# Recognizing an Immunity Protein 52 Domain

An arginine on a strand of the target, an Immunity protein 52 domain-containing protein, meets acidic and aromatic side chains from a 64-residue minibinder. Nearby lie an exposed stretch of target backbone and a loop bearing a phenylalanine. All structures and binding outcomes described here are computed predictions, not measurements.

Target: MAFYFVEPEVAGGLGKHTVLDSSVYPPNVTQLHYRIINWLGDALLESFPALIITREAADALQAMGASGMAYRTVEITVSDSFQEIYPDKALPEFLWLCVPGVAGKDDLGIADDSRLVVSERALKRLKAFGLNHAIIEPYPGST

Starting binder: MKIYYTAEEYEKIKSATQDPPLRSISFAHEIDKNGNYFIDVEEYAIQEEDLDRFLDFAKNVLKQ

That arginine, Arg35, initially forms salt bridges with binder Glu30 and Glu43 and a hydrogen bond with binder Tyr44. The binder loop holding Glu43 and Ala45 pairs with the target backbone at Lys16 and Leu14, while the binder's second helix lies against target Phe48. Each design is made from, and compared with, the best so far, called the reference.

## 1. E43L and A45H

With E43L and A45H, the design is far less likely to bind, by the model, and the starting binder remains the reference. No reliable pose emerges. Leucine cannot reproduce the salt bridges from Glu43 to target Lys16 and Arg35, and histidine may crowd target Thr18, but their effects cannot be separated.

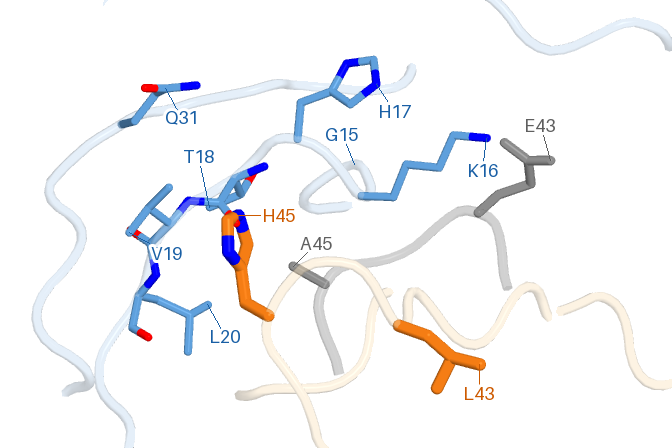
E43L and A45H overlaid on the earlier pose near target Lys16 and Thr18, with old side chains gray, new ones orange and target residues blue. Here and below, any dashes link polar atoms that lie close in one sampled model; some don't hold up in repeat predictions, and the text doesn't count them.

## 2. E43D and A45T

E43D and A45T improve predicted binding, and this design becomes the reference. The shorter Asp43 keeps the salt bridge to target Arg35 but loses the one to Lys16. Thr45 retains alanine's backbone pairing with target Leu14, adds hydrogen bonds to the backbone of Gly15 and Thr18, and touches Leu20. Binder Pro20 and Pro21 also settle against target Phe48. A small hydroxyl-bearing side chain plausibly suits the exposed backbone, although neither mutation is tested alone.

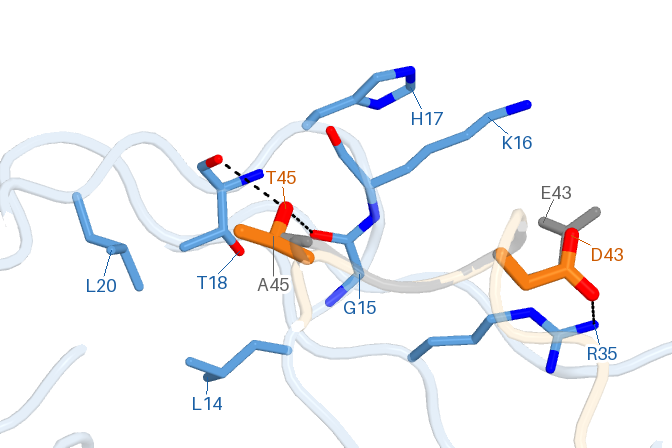
E43D and A45T beside target Leu14, Gly15, Lys16, Thr18, Leu20 and Arg35.

## 3. P21M

P21M, in the second helix, is expected to enhance affinity and is carried forward. Proline touches only target Phe48, whereas methionine also reaches target Pro27, and binder Ser24 now meets Phe48 too. The flexible, nonpolar chain probably fits more closely around the aromatic ring.

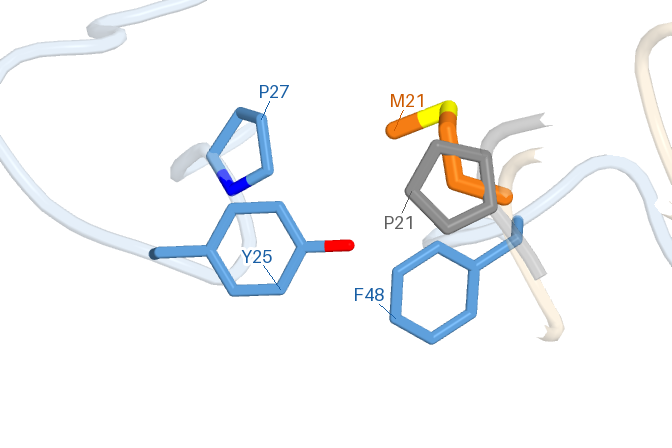
P21M with target Tyr25, Pro27 and Phe48.

## 4. M21F

Predicted binding is reduced by M21F, so methionine stays. Phenylalanine still meets target Phe48 but not Pro27. Binder Ser24 leaves Phe48 and binder Gln47 loses its hydrogen bond to target Ser22, although binder Arg23 gains a salt bridge to target Glu7. A rigid ring may adapt less well to this surface.

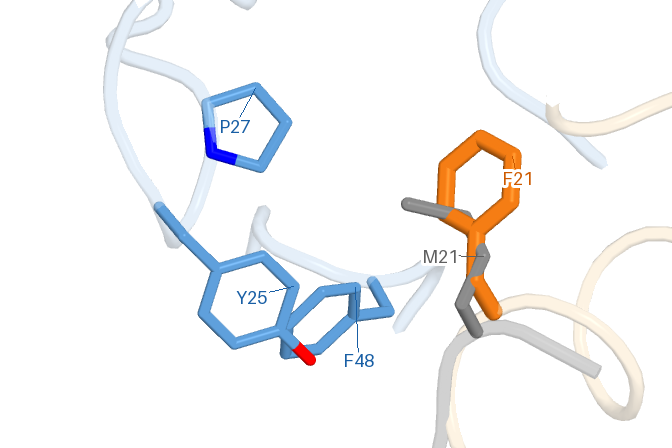
M21F with target Tyr25, Pro27 and Phe48.

## 5. E30G

E30G is expected to reduce affinity greatly and is discarded. From its binder strand, Glu30 pairs with target Arg35, rests on Ile37 and hydrogen-bonds to Ser79 and Ser81. Glycine offers no side chain for these interactions and may loosen the strand. The model can no longer place the binder with confidence.

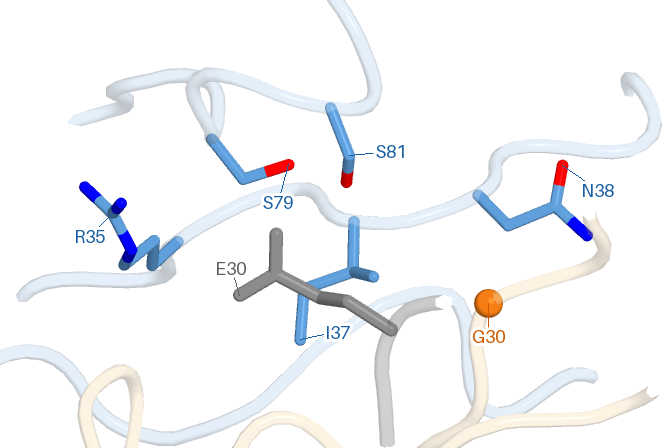
E30G facing target Arg35, Ile37, Ser79 and Ser81.

## 6. F27Y

F27Y leaves predicted binding essentially unchanged, and the reference stands. Either ring at this helical position lies against target Val10, and the added hydroxyl finds no partner. Binder Met21 loses touch with target Pro27, which suggests that this contact is dispensable.

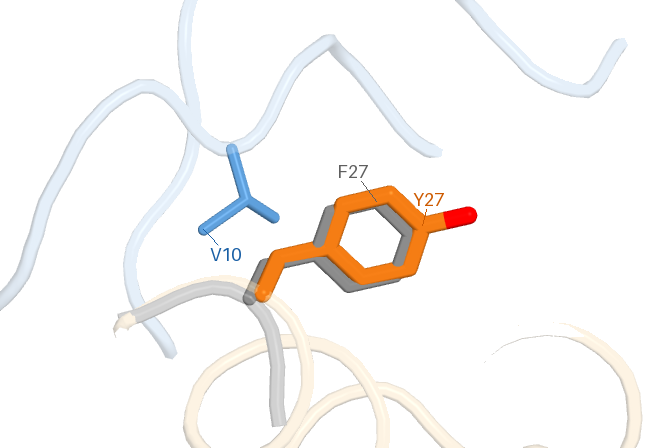
F27Y beside target Val10.

## 7. P20F and E42W

The model rates the design with P20F and E42W much less likely to bind, and neither is kept. In the reference, binder Pro20 rests on target Phe48, and binder Glu42, in the loop, only grazes target Lys16. The variant has no dependable pose, so crowding by either large ring remains conjecture.

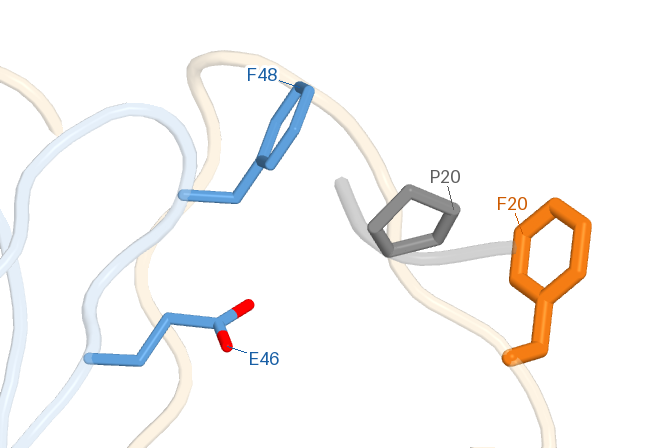
P20F overlaid on the earlier pose near target Glu46 and Phe48.

## 8. D43Y

D43Y sharply reduces predicted binding, so aspartate remains. Tyrosine preserves the backbone hydrogen bond with target Lys16 and still leans on Arg35, but the salt bridge disappears. This single mutation suggests that position 43 needs negative charge, for which contact with the arginine is no substitute.

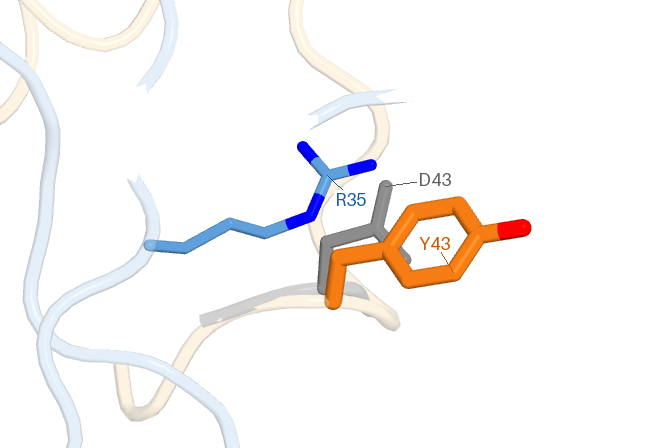
D43Y beside target Arg35.

## 9. S26I and D43E

Together, S26I and D43E make binding more likely, by the model, giving a new reference. The longer glutamate forms salt bridges to both target Lys16 and Arg35, and binder Thr45 gains a hydrogen bond to the Lys16 backbone. Neither serine nor isoleucine at helical position 26 makes a lasting target contact. The restored charge pair is a plausible cause, but Ile26 could contribute within the binder.

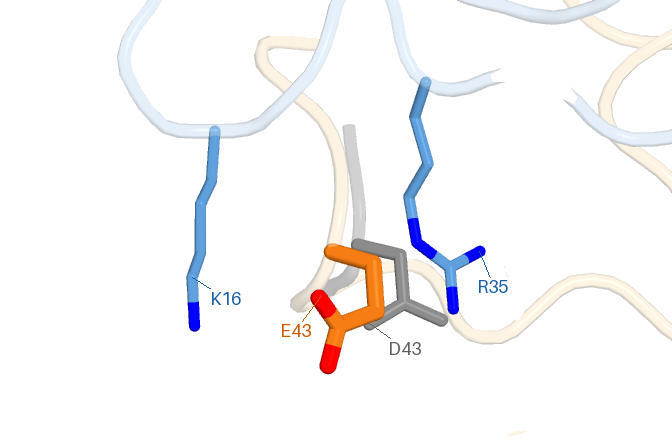
D43E with target Lys16 and Arg35.

## 10. F27M

After F27M, predicted binding is about the same, and phenylalanine is retained. Methionine takes over the contact with target Val10, which apparently does not require an aromatic partner.

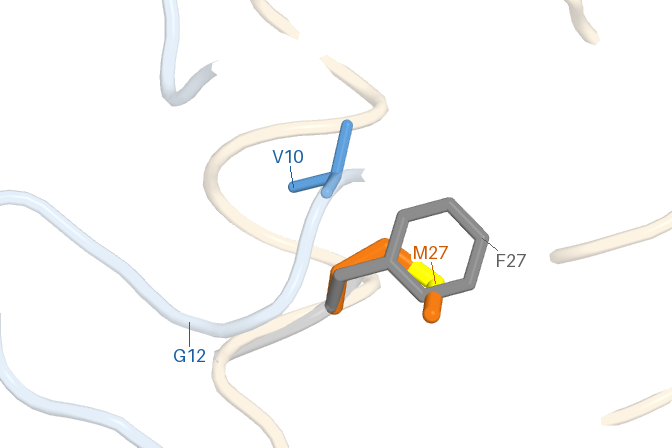
F27M near target Val10 and Gly12.

## 11. F27H and A28Y

A large loss of affinity is predicted for F27H with A28Y, and both are dropped. His27 maintains contact with target Val10. Its helical neighbour Ala28 only brushes target Gly13 and Ile37, whereas Tyr28 presses on Gly12 and Gly13 and hydrogen-bonds to the Leu14 backbone. Meanwhile, binder Ser24 leaves target Ser47, and binder Glu30 loses packing against target Ser79 and Ser81. Tyrosine may wedge the surfaces apart, though histidine could share responsibility.

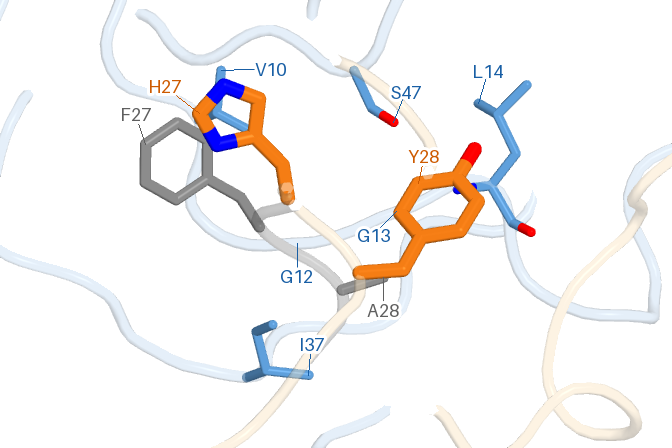
F27H and A28Y among target Val10, Gly12, Gly13, Leu14 and Ile37.

## 12. P20I and T45W

Combining P20I with T45W greatly reduces predicted binding, leaving the reference in place. Binder Ile20 touches target Phe48 as proline does. Trp45 keeps the backbone pairing with target Leu14 and lies against Leu20 and Ser22, but forfeits threonine's hydrogen bonds to Gly15, Lys16 and Thr18. That loss is a likely contributor, although it is not isolated.

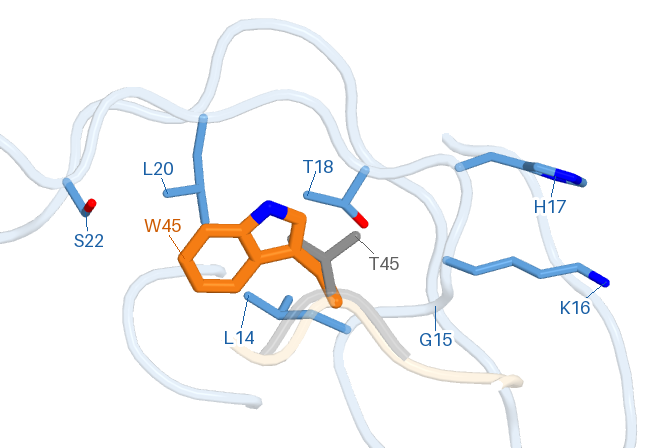
T45W along target Leu14 to Thr18, Leu20 and Ser22.

## 13. F27V and E30P

F27V and E30P yield a design far less likely to bind, by the model, and it is set aside. Val27 still touches target Val10. Pro30 retains contact with target Ile37 but none with Arg35, Ser79 or Ser81. The binder shifts, and its Glu43 loses both the backbone bond and the salt bridge to target Lys16. As with E30G, the missing carboxylate probably matters, and proline may also distort the strand.

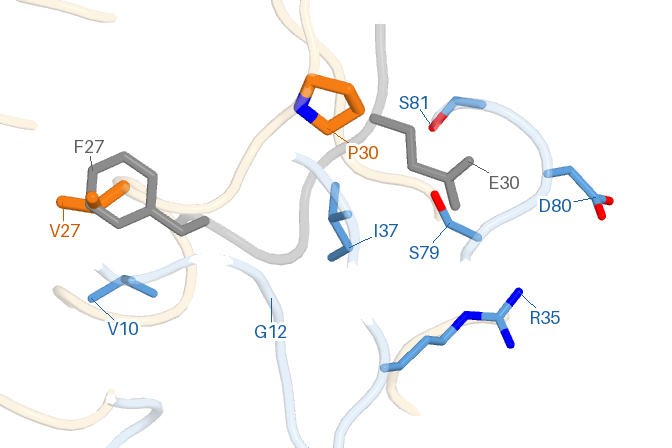
F27V and E30P with target Val10, Arg35, Ile37, Ser79 and Ser81.

## 14. S24F

Expected affinity falls steeply with S24F, so serine stays. The small helical residue sits against target Ser47, whereas phenylalanine reaches Gly13 and Leu14 instead. Packing is lost between binder Glu30 and target Ser79 and Ser81, and between binder Gln47 and target Leu20. The extra bulk seems to disturb the wider fit.

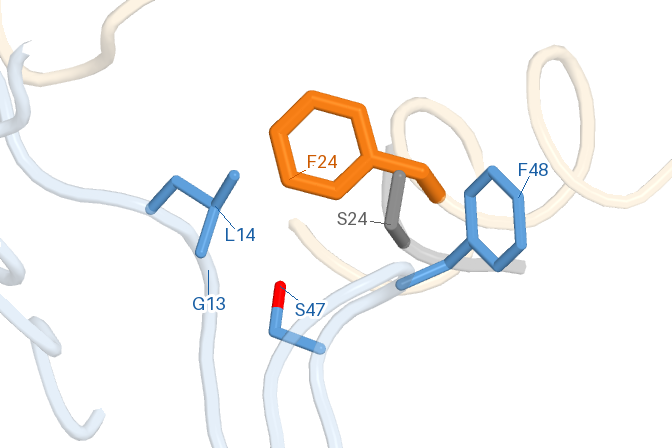
S24F among target Gly13, Leu14, Ser47 and Phe48.

## 15. F27Y

F27Y, now in the reference containing Ile26 and Glu43, again makes little difference to predicted binding and is not adopted. Tyrosine simply preserves the contact with target Val10.

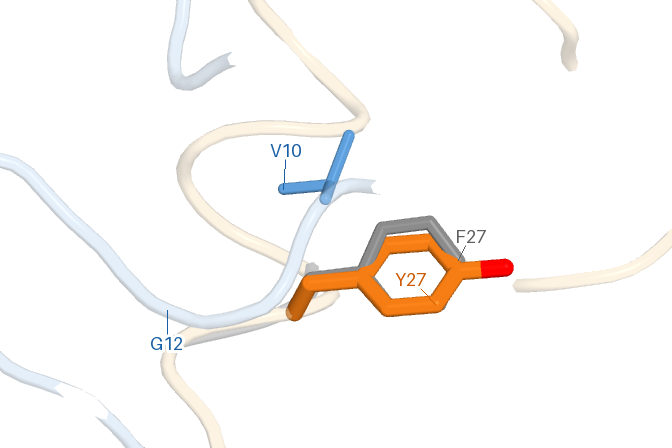
F27Y near target Val10 and Gly12.

## 16. Y44M and T45Y

With Y44M and T45Y, predicted binding is much reduced, and the reference holds. Met44 still contacts target Gly13 and Arg35, but lacks tyrosine's hydrogen bond to Arg35 and its contact with Leu14. Tyr45 covers target Leu14, Thr18 and Leu20 without threonine's bonds to Gly15, Lys16 and Thr18. Binder Glu43 also loses its salt bridge to Arg35. Together, the mutations appear to dismantle much of the loop's polar network.

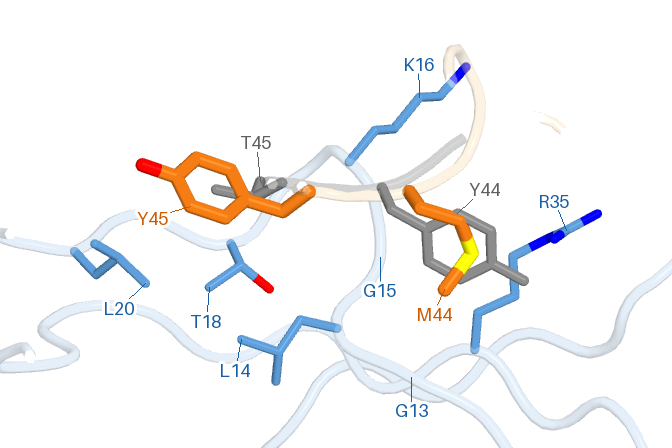
Y44M and T45Y beside target Gly13 to Lys16, Thr18, Leu20 and Arg35.

## The resulting binder

Design 9 is the best overall. It has a confidently modelled interface and is predicted to be far more likely to bind than the starting binder. It carries P21M, S26I and A45T, with position 43 returned to glutamate.

Final binder: MKIYYTAEEYEKIKSATQDPMLRSIIFAHEIDKNGNYFIDVEEYTIQEEDLDRFLDFAKNVLKQ

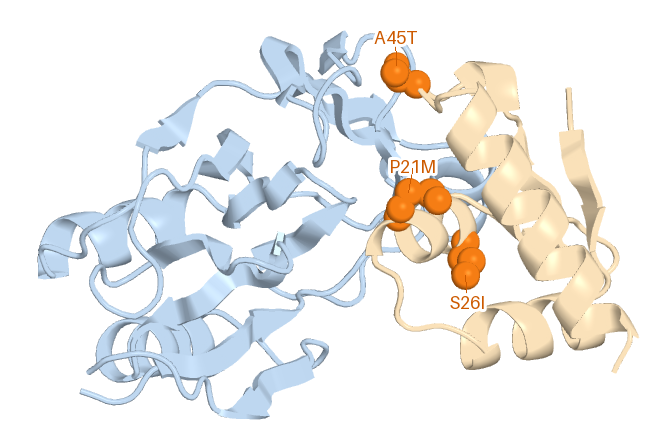
The final complex, with the target pale blue, the binder pale orange and side chains that differ from the start as orange spheres.

## What this target wants

The predictions favor acidic side chains around target Arg35: glutamate at binder position 30, and glutamate or aspartate at 43, where glutamate also reaches target Lys16. They favor hydrogen-bonding residues in the adjoining binder loop, with Tyr44 engaging Arg35 and a compact Thr45 following the target backbone, although that evidence comes from paired mutations.

In the binder helix, the preferred arrangement places Pro20 and a flexible, nonpolar Met21 against target Phe48, with small residues at 24 and probably 28. Position 27 accepts phenylalanine, tyrosine or methionine against target Val10. The changes to avoid, by the model, are removing the acid at 30 or 43 and introducing large rings at 21 or 24, and probably at 28 or 45, even where they create new contacts.